# Fitting a nanobody around the end of a protein chain

The most distinctive residue of this site is the target's very last one, a serine that sits among several nanobody side chains. The target is a DUF1508 domain-containing protein from Flavobacteriaceae. All structures and binding outcomes here are computed predictions, not laboratory measurements.

Target sequence: MIEVKKDNKNYYSFIVTAKGGNSILQSVSFPSKKELDATLEKLPPLVSKPSVFERKTGHNGKFHFTLKDQNGKTIGTSKEYTSEAGMENGIVNFRNRIAAIDQS

Starting nanobody: QLQLVESGGGLVQAGGSMRLSCAASGTLGNGPVGWHRQAPGKQRELVAKIYATVTKYDDSVKGRFTISRDNTKNTVYLQMNSLKVEDTAVYYCAAITDDPTSEAYWGQGTQVTVSS

Backbone model:
């Protein structure tokens, strides 16, 4: 599911969760609900493009991915994974969760 | 599994208003829900969709229709204003559960008839 949060500084963010509620991806902060909603609206067509996922290895040896918009701007960052295979599965799960929006 | 029941349809004069309800047997949460319609002899088309805080509309209904959600009642609504004869159709709701591999669940539909 997609959960929207507002912090105590009136910034907005969203979290994409797996079945069972575990986070897959945490968005950047948006200064308004309008900007958050505009980003969410573009997600389904965006995630069909493999190039929007950037894979990274952190200094701690763990893996994560970032989601980019069509201009290369970061939309969000995944949780950390202990393996590259886990991260790749995370990308698949994220893409499938967002793509399901178009099925309704 | 998940069952969806549409209600609120009926006969209305052109220019009038009507609100449709989509009640779910299970929790919808912030999951995707869409309203679709099928006019006689036409293909079913998406009218409006809600997911998280986002709403989207077909161009033919923008400014006239509003999709909304009441999670306390586990219900999604379609408020239809300034109705036109061409809005006459069977209206269906469709929803996705928290399982990303599930196909959409569909209601049985509710008839909306707009008379001139």
């Amino acid at each position: 599911m997609i959960e929207v949060k507002k912090d105590n500084k009136n910034y907005y963010s969203f979290i994409v969760t797996a079945k069972g509620g575990n986070s897959i991806l945490q968005s950047v902060s948006f200064p308004s609900k309008k900007e958050l909603d505009a980003t969410l609206e573009k997600l389904p067509p965006l995630v069909s493009k493999p190039s929007v996922f950037e894979r990274k290895t952190g200094h701690n040896g763990k893996f994560h991915f970032t989601l980019k918009d069509q201009n290369g701007k970061t939309i969000g960052t995944s949780k950390e994974y202990t393996s590259e295979a886990g991260m790749e599965n995370g990308i698949v799960n994220f893409r499938n969760r967002i793509a399901a929006i178009d099925q309704s | 599994q998940l069952q969806l029941v549409e209600s609120g349809g009926g006969l209305v004069q052109a220019g009038g208003s009507m609100r449709l309800s989509c009640a779910a047997s299970g929790t919808l949460g912030n999951g995707p829900v869409g309203w679709h319609r099928q006019a006689p002899g036409k293909q079913r088309e998406l009218v409006a969709k809600i997911y998280a805080t986002v709403t989207k509309y077909d161009d033919s209904v923008k400014g006239r229709f509003t999709i909304s959600r009441d999670n306390t009642k586990n219900t999604v609504y379609l408020q239809m204003n300034s109705l036109k004869v061409e809005d006459t159709a069977v209206y269906y709701c469709a929803a996705i559960t928290d399982d990303p591999t599930s196909e959409a669940y569909w209601g049985q539909g509710t008839q909306v008839t707009v008379s001139s």

Numbering runs sequentially along each chain, not by an antibody scheme. At the start, that serine, target S104, meets binder H36 in the framework, K49 in the CDR2 loop, and A94 and I96 in CDR3. CDR2 also lies against the target helix carrying D37, L40 and E41. Each candidate makes one or two replacements in the running best and is compared with it.

## 1. Two asparagines

Problem: If G34->N/V54->N goes into the binder, is the predicted complex more or less stable?

Solution: Far less stable, with no reliable docking position. Binder G34 in CDR1 only grazes target S104, while V54 in CDR2 rests against target D37, L40 and E41. Asparagine may crowd the first spot or be too polar for the second. Neither replacement is kept.

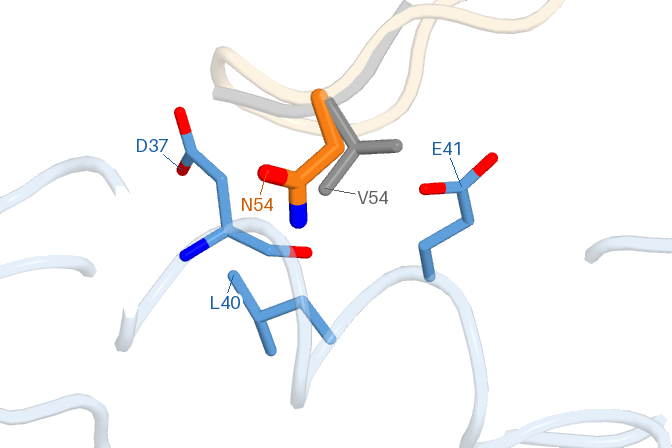
V54->N laid onto the earlier pose, with the old side chain gray, the new one orange, and target D37, L40 and E41 blue. Each close-up shows one of several predicted models, with close polar atoms joined by dashes; the discussion ignores those that don't recur across predictions.

## 2. Trimming CDR3

Problem: If we make I96->V/T97->S, do we lose predicted affinity?

Solution: No, it is roughly kept. Valine reaches the same target residues as isoleucine: A100, Q103 and S104. Binder position 97 trades a faint contact with target M1 for one with R97. Binder Y51 loses its hydrogen bond to target L40, and binder D98 leaves M1. With no clear gain, the starting design stays.

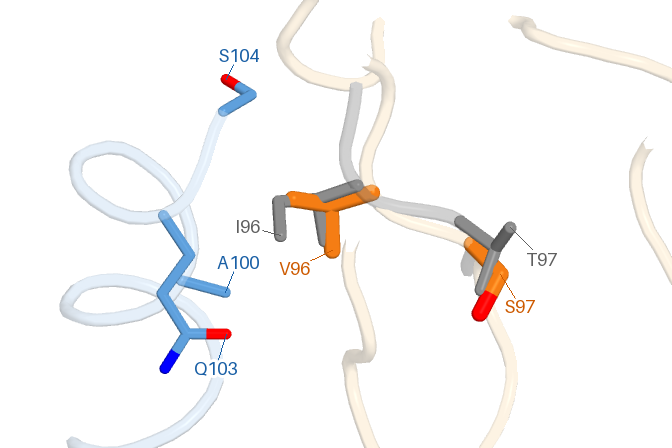
I96->V/T97->S beside target A100, Q103 and S104.

## 3. Threonine and methionine

Problem: Is the target predicted to be bound less tightly after V33->T/Y51->M?

Solution: Yes, far less tightly, and the binder's placement becomes uncertain. Binder V33 in CDR1 hardly reaches target S104, but Y51 in CDR2 presses against target L40 and I101 and hydrogen-bonds to the backbone of L40 and E41. Methionine lacks both ring and hydroxyl, a plausible cause, though threonine may contribute. Both are dropped.

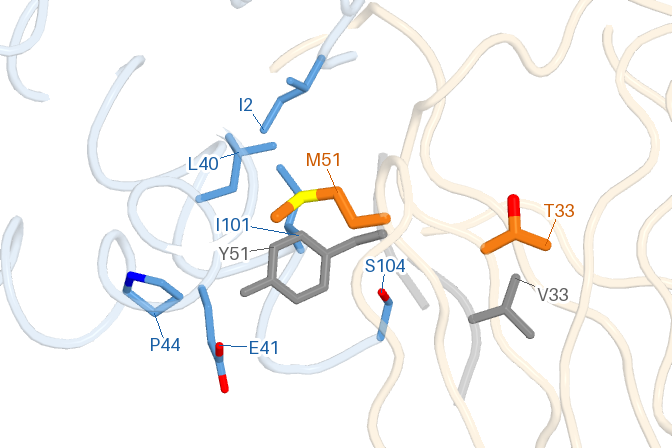
V33->T/Y51->M with target L40, E41, I101 and S104.

## 4. Aliphatic side chains in CDR2

Problem: What happens to predicted binding if we go with K49->V/Y51->L?

Solution: It gets much weaker, and no convincing complex emerges. Binder K49 normally hydrogen-bonds to the backbone of target I101 and S104. Valine's side chain cannot do that, nor can leucine reproduce the tyrosine's polar contacts. Either loss could matter, and the running best is unchanged.

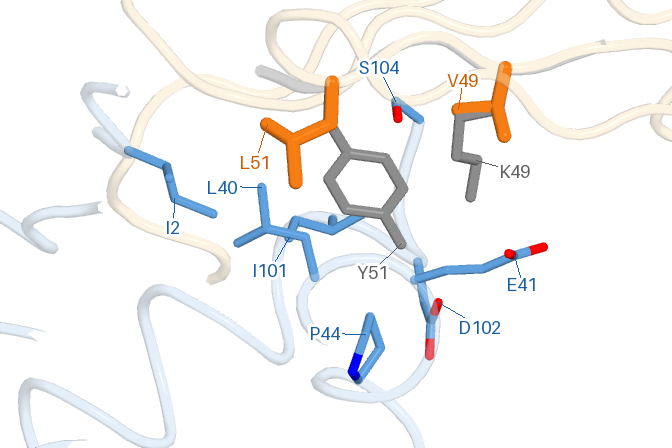
K49->V/Y51->L on the earlier pose, near target L40, E41, I101 and S104.

## 5. Two tyrosines

Problem: With K49->Y/I96->Y, is the modelled complex more or less stable?

Solution: Much less stable, without a dependable arrangement of the chains. Both original binder residues meet target S104, and I96 also lies against target A100 and Q103. Two aromatic rings may be more than the space around the chain end can hold. We keep neither.

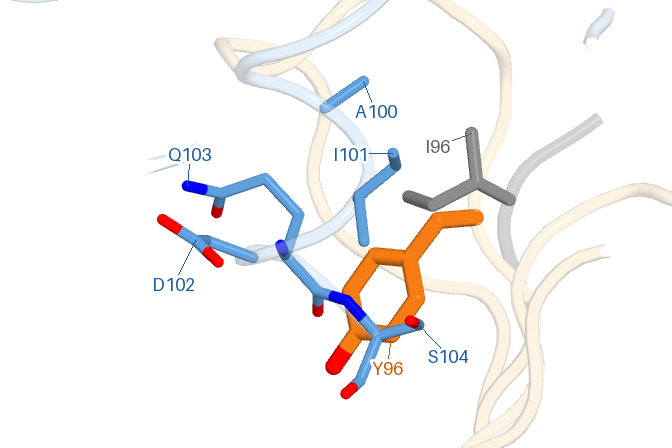
I96->Y on the earlier pose, beside target A100, Q103 and S104.

## 6. Removing a hydroxyl

Problem: Does Y51->F cost us predicted affinity?

Solution: Yes, it falls sharply, and the docking becomes doubtful. Phenylalanine retains a ring that could cover target L40 and I101, but cannot hydrogen-bond to the backbone of L40 and E41. As this is the only replacement, the hydroxyl appears important in the starting design. Tyrosine stays.

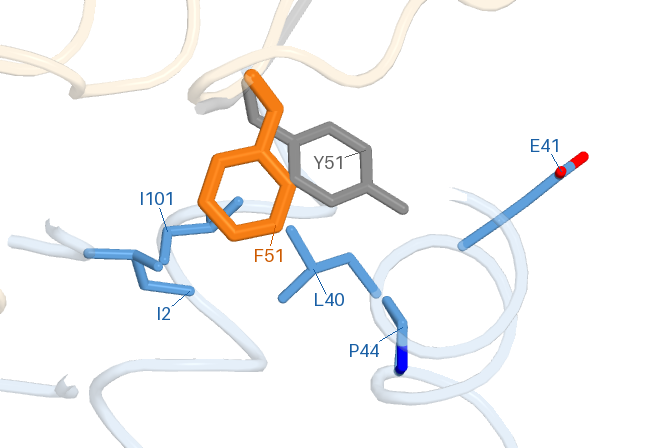
Y51->F among target I2, L40, E41, P44 and I101.

## 7. Isoleucine in the middle of CDR3

Problem: Should we expect the target to be held less tightly after P100->I?

Solution: Yes, far less tightly, with no settled binding position. Binder P100 merely brushes target R97, so direct contacts do not explain the drop. Proline restricts the backbone and may help shape the loop. It remains in place.

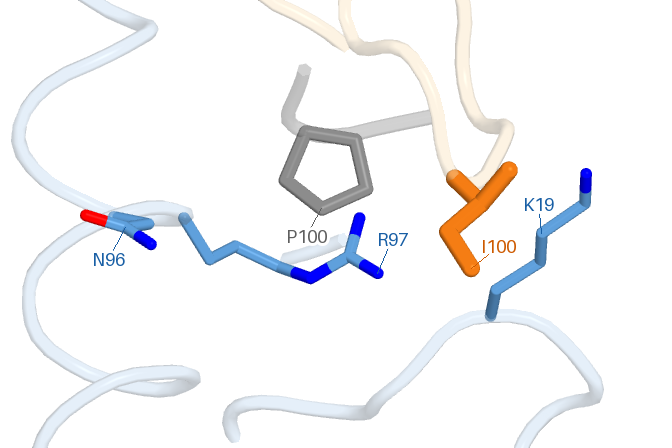
P100->I on the earlier pose, near target K19, N96 and R97.

## 8. Valine at the base of CDR3

Problem: What does A94->V do to computed binding?

Solution: It weakens it greatly, leaving no trustworthy complex. The methyl group of binder A94 sits directly against target S104. Valine adds two more carbons, branching close to the backbone, and there is probably no room for them. Alanine is retained.

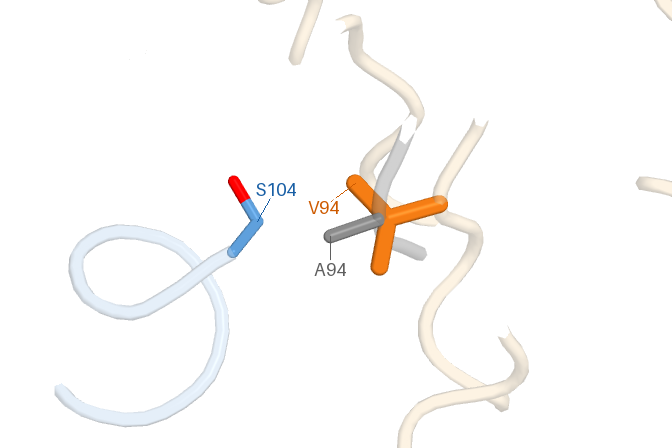
A94->V next to target S104.

## 9. Polar neighbours in CDR1

Problem: Does V33->Q/G34->H make the predicted complex more or less stable?

Solution: Far less stable, and the binder cannot be placed with confidence. Binder V33 and G34 only skim target S104, so there is little contact to lose. Histidine might crowd the chain end, or glutamine might disturb the nanobody's own packing. The candidate is set aside.

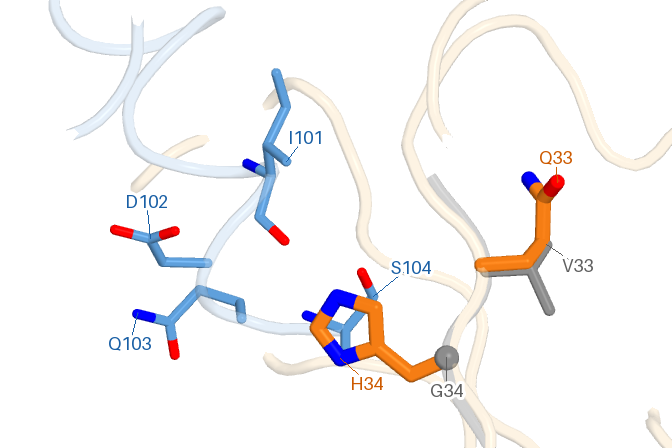
V33->Q/G34->H on the earlier pose, facing target I101 through S104.

## 10. Near the target's first strand

Problem: If we make N30->V/T53->Y, do we lose modelled affinity?

Solution: Yes, a great deal, along with any clear docking geometry. Binder N30 lightly touches target I2, while T53 nestles against target V4 and K33 and hydrogen-bonds to D37. Tyrosine carries its hydroxyl much farther out and may not fit, although its effect cannot be separated from valine's. Neither carries forward.

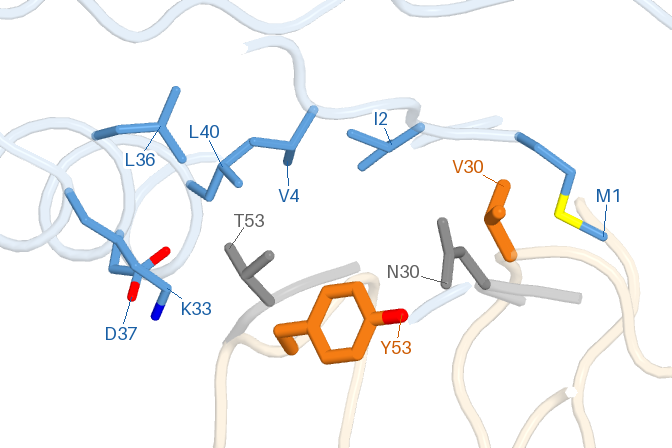
N30->V/T53->Y on the earlier pose, with target I2, V4, K33 and D37.

## 11. Glutamate and glutamine in CDR2

Problem: Is the predicted grip on the target looser after K49->E/T53->Q?

Solution: Yes, much looser, with no credible bound arrangement. Glutamate cannot donate the hydrogen bonds that lysine offers the backbone of target I101 and S104, and the negatively charged chain end may repel it. Glutamine may also overshoot target D37. Both original residues stay.

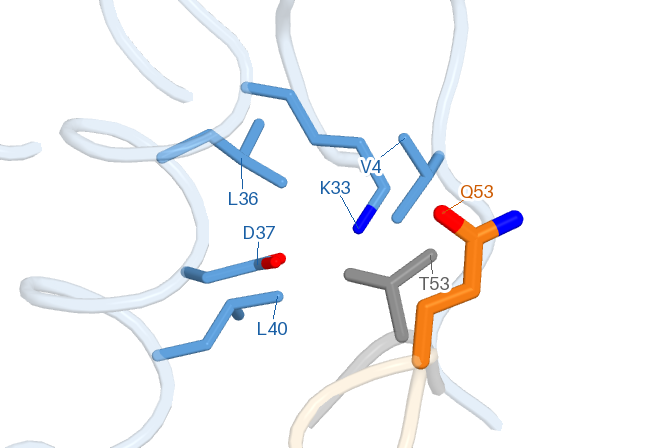
T53->Q on the earlier pose, near target V4, K33 and D37.

## 12. Charges in CDR1

Problem: What happens to modelled binding with P32->E/G34->R?

Solution: It gets far weaker, and the interface is left unresolved. Binder P32 makes a nonpolar contact with target I101, a poor partner for glutamate. Arginine puts a long side chain near target S104, where glycine has none. Either could be responsible, and the starting design remains the running best.

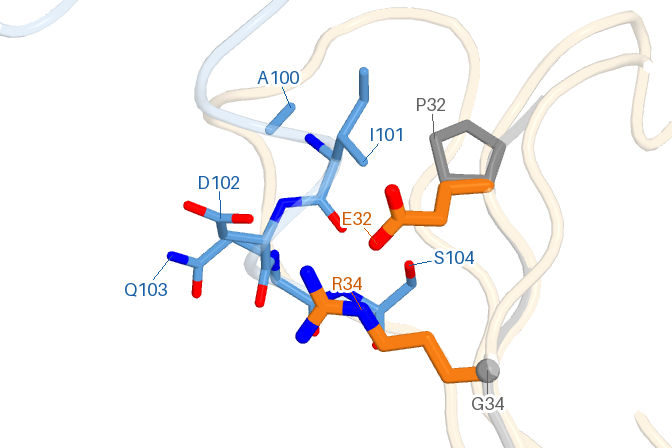
P32->E/G34->R on the earlier pose, beside target A100 through S104.

## 13. Valine and proline in CDR3

Problem: If I96->V/S102->P goes in, is the computed complex more or less stable?

Solution: More stable. Binder S102 has no steady target contact, whereas proline settles against target N96 and A100. Binder V96 keeps isoleucine's partners. Elsewhere, binder D99 gains a salt bridge to target K19, and binder A104 meets target Q103. Binder Y51 loses its hydrogen bond to target L40, and binder K56 leaves target E41.

Proline may stiffen the loop while covering the helix. Candidate 2 suggests that valine does little, but neither replacement is tested alone. Both enter the new running best.

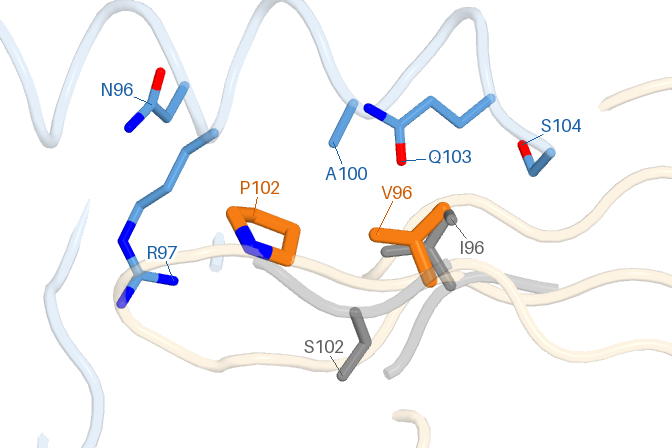
I96->V/S102->P along target N96, R97, A100, Q103 and S104.

## 14. Aspartate and leucine

Problem: Do we give up predicted affinity with K56->D/P102->L?

Solution: Yes, it drops steeply, and no binding mode stands out. Leucine is nonpolar too, but lacks the ring that may hold CDR3 against target N96 and A100. Binder K56 now has no steady partner, yet aspartate there could repel nearby target E41. Candidate 13 stands.

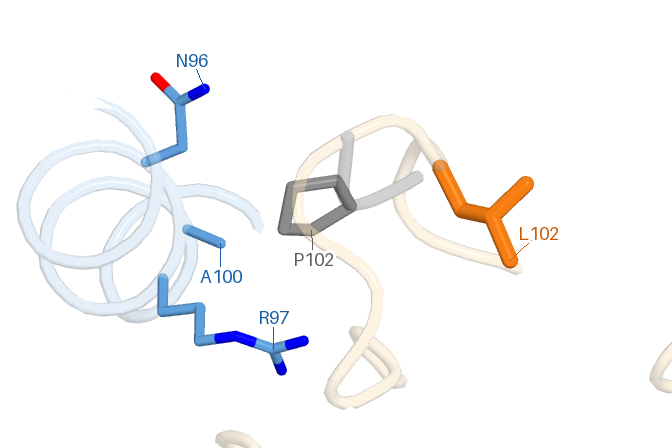
P102->L on the earlier pose, near target N96, R97 and A100.

## 15. Adding a hydroxyl

Problem: Is the target expected to be bound less tightly after A95->S?

Solution: No, more tightly. Alanine and serine alike make only glancing contact with target S104, but binder P32 now rests against that residue too. The hydroxyl may subtly adjust the loops, though its own contacts do not explain the gain. S95 joins the running best.

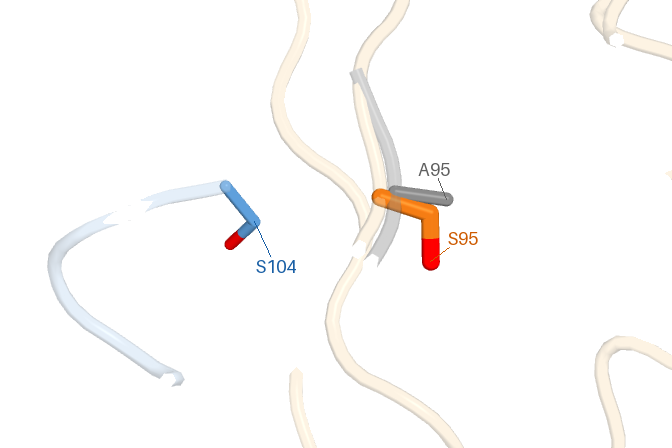
A95->S beside target S104.

## 16. The far end of CDR3

Problem: How does predicted binding respond to E103->R/A104->P?

Solution: It improves. Binder E103 grazes target Q103, while arginine finds no lasting partner. Proline leans on Q103 just as alanine does, and the salt bridge from binder D99 to target K19 disappears. These contacts offer no clear explanation, though a stiffer loop or the altered charge might help. Both replacements carry forward.

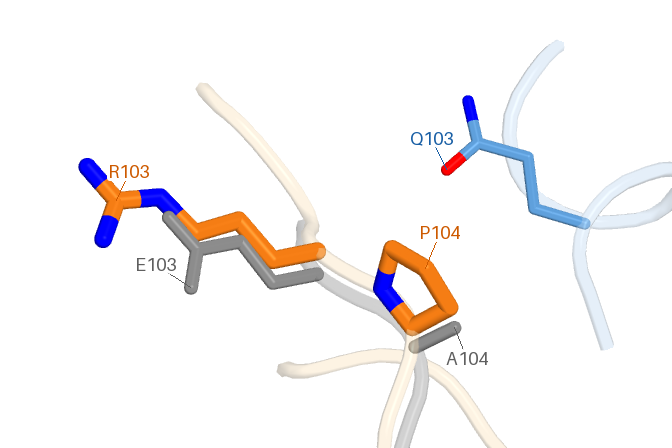
E103->R/A104->P near target Q103.

## 17. Isoleucine for aspartate

Problem: Does D98->I leave the modelled complex more or less stable?

Solution: Less stable. Binder D98 touches target M1 and K19 and forms a salt bridge with R97. Isoleucine contacts target M1, N96, R97 and A100, while binder D99 takes over the bridge.

The changes spread: binder P32 gains target A100, binder T53 swaps its hydrogen bond to target D37 for a backbone one to K33, and binder K49 and A94 lose their hold on target S104. The extra packing seems not to repay that disruption, so D98 stays.

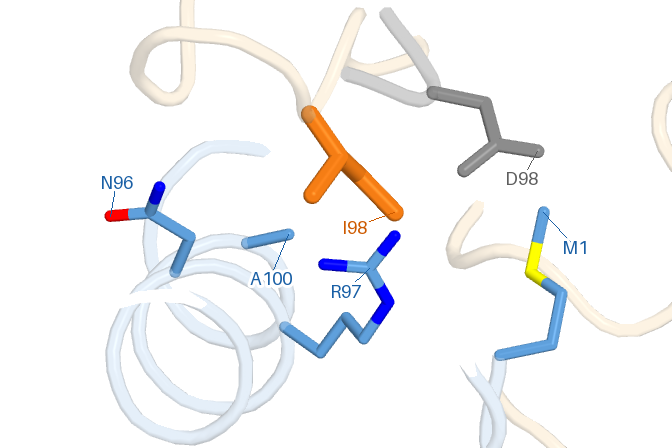
D98->I with the old binder laid onto the new pose, near target M1, N96, R97 and A100.

## 18. Proline and aspartate

Problem: If we make G34->P/R103->D, does computed affinity fall?

Solution: Yes, heavily, and the binder's position becomes unclear. Proline may distort the backbone at binder G34, close to target S104. Binder R103 has no steady contact to lose, though reversing its charge could matter. Candidate 16 remains the running best.

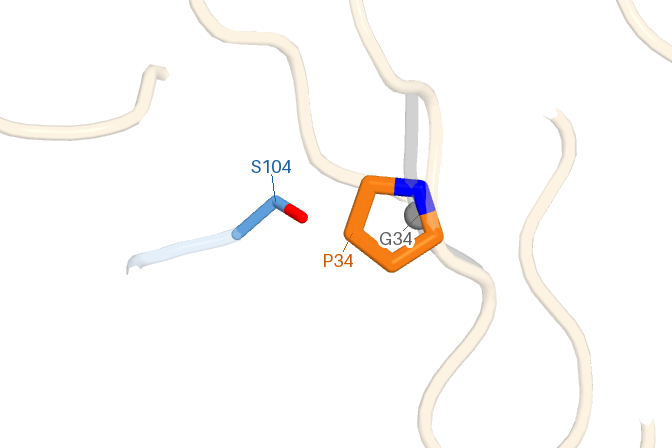
G34->P next to target S104.

## 19. Leucine and threonine

Problem: Is the target predicted to be held less tightly after V54->L/A94->T?

Solution: Yes, far less tightly. Leucine still meets target D37, L40 and E41, and threonine still meets target S104, but binder V96 loses contact with that serine. Threonine branches like the valine of candidate 8, suggesting crowding again, although leucine may share the blame. Neither is kept.

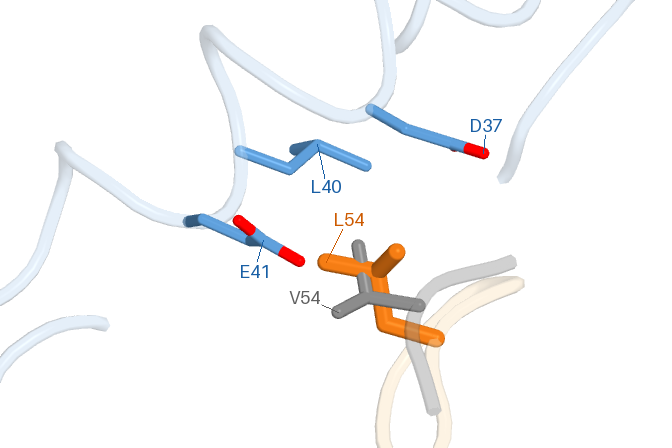
V54->L against target D37, L40 and E41.

## What this target wants

The best design overall is candidate 16, carrying A95->S/I96->V/S102->P/E103->R/A104->P. It is predicted to bind far better than the start, with a confidently modelled interface.

Final nanobody: QLQLVESGGGLVQAGGSMRLSCAASGTLGNGPVGWHRQAPGKQRELVAKIYATVTKYDDSVKGRFTISRDNTKNTVYLQMNSLKVEDTAVYYCASVTDDPTPRPYWGQGTQVTVSS

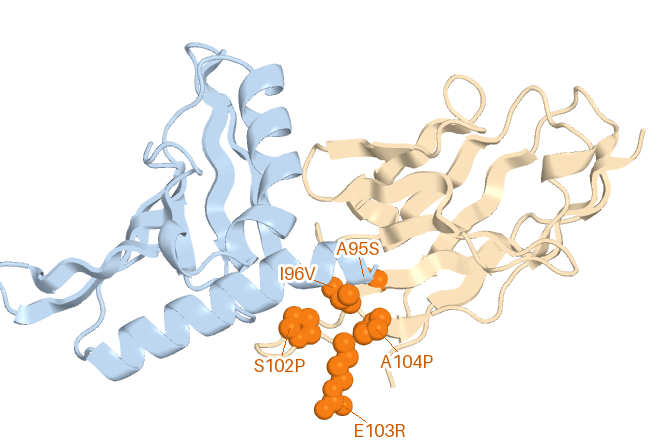
The final complex, with the target pale blue, the binder pale orange and side chains that differ from the start as orange spheres.

The predictions favor a close fit around the target's chain end. Binder H36 and K49 supply hydrogen bonds to its backbone, while P32, A94 and V96 provide compact nonpolar surfaces. Serine is preferred over alanine at binder position 95.

Against the target's helices, they favor binder Y51 covering L40 and I101, with a small hydrogen-bonding T53 and a nonpolar V54 alongside. Tyrosine beats phenylalanine in the starting design, although its hydrogen bonds are not evident in the final one, so the reason remains uncertain.

In CDR3, they favor an acidic D98 paired with target R97, and proline at 100. The designs that add prolines at 102 and 104, lying along the target's last helix, also do better, each with a companion replacement.

The predictions argue against branching at binder position 94 and against isoleucine at 98 or 100. Every candidate replacing binder G34, K49, T53 or V54 also fares far worse, but always with a second change, so keeping those residues is prudent rather than proven.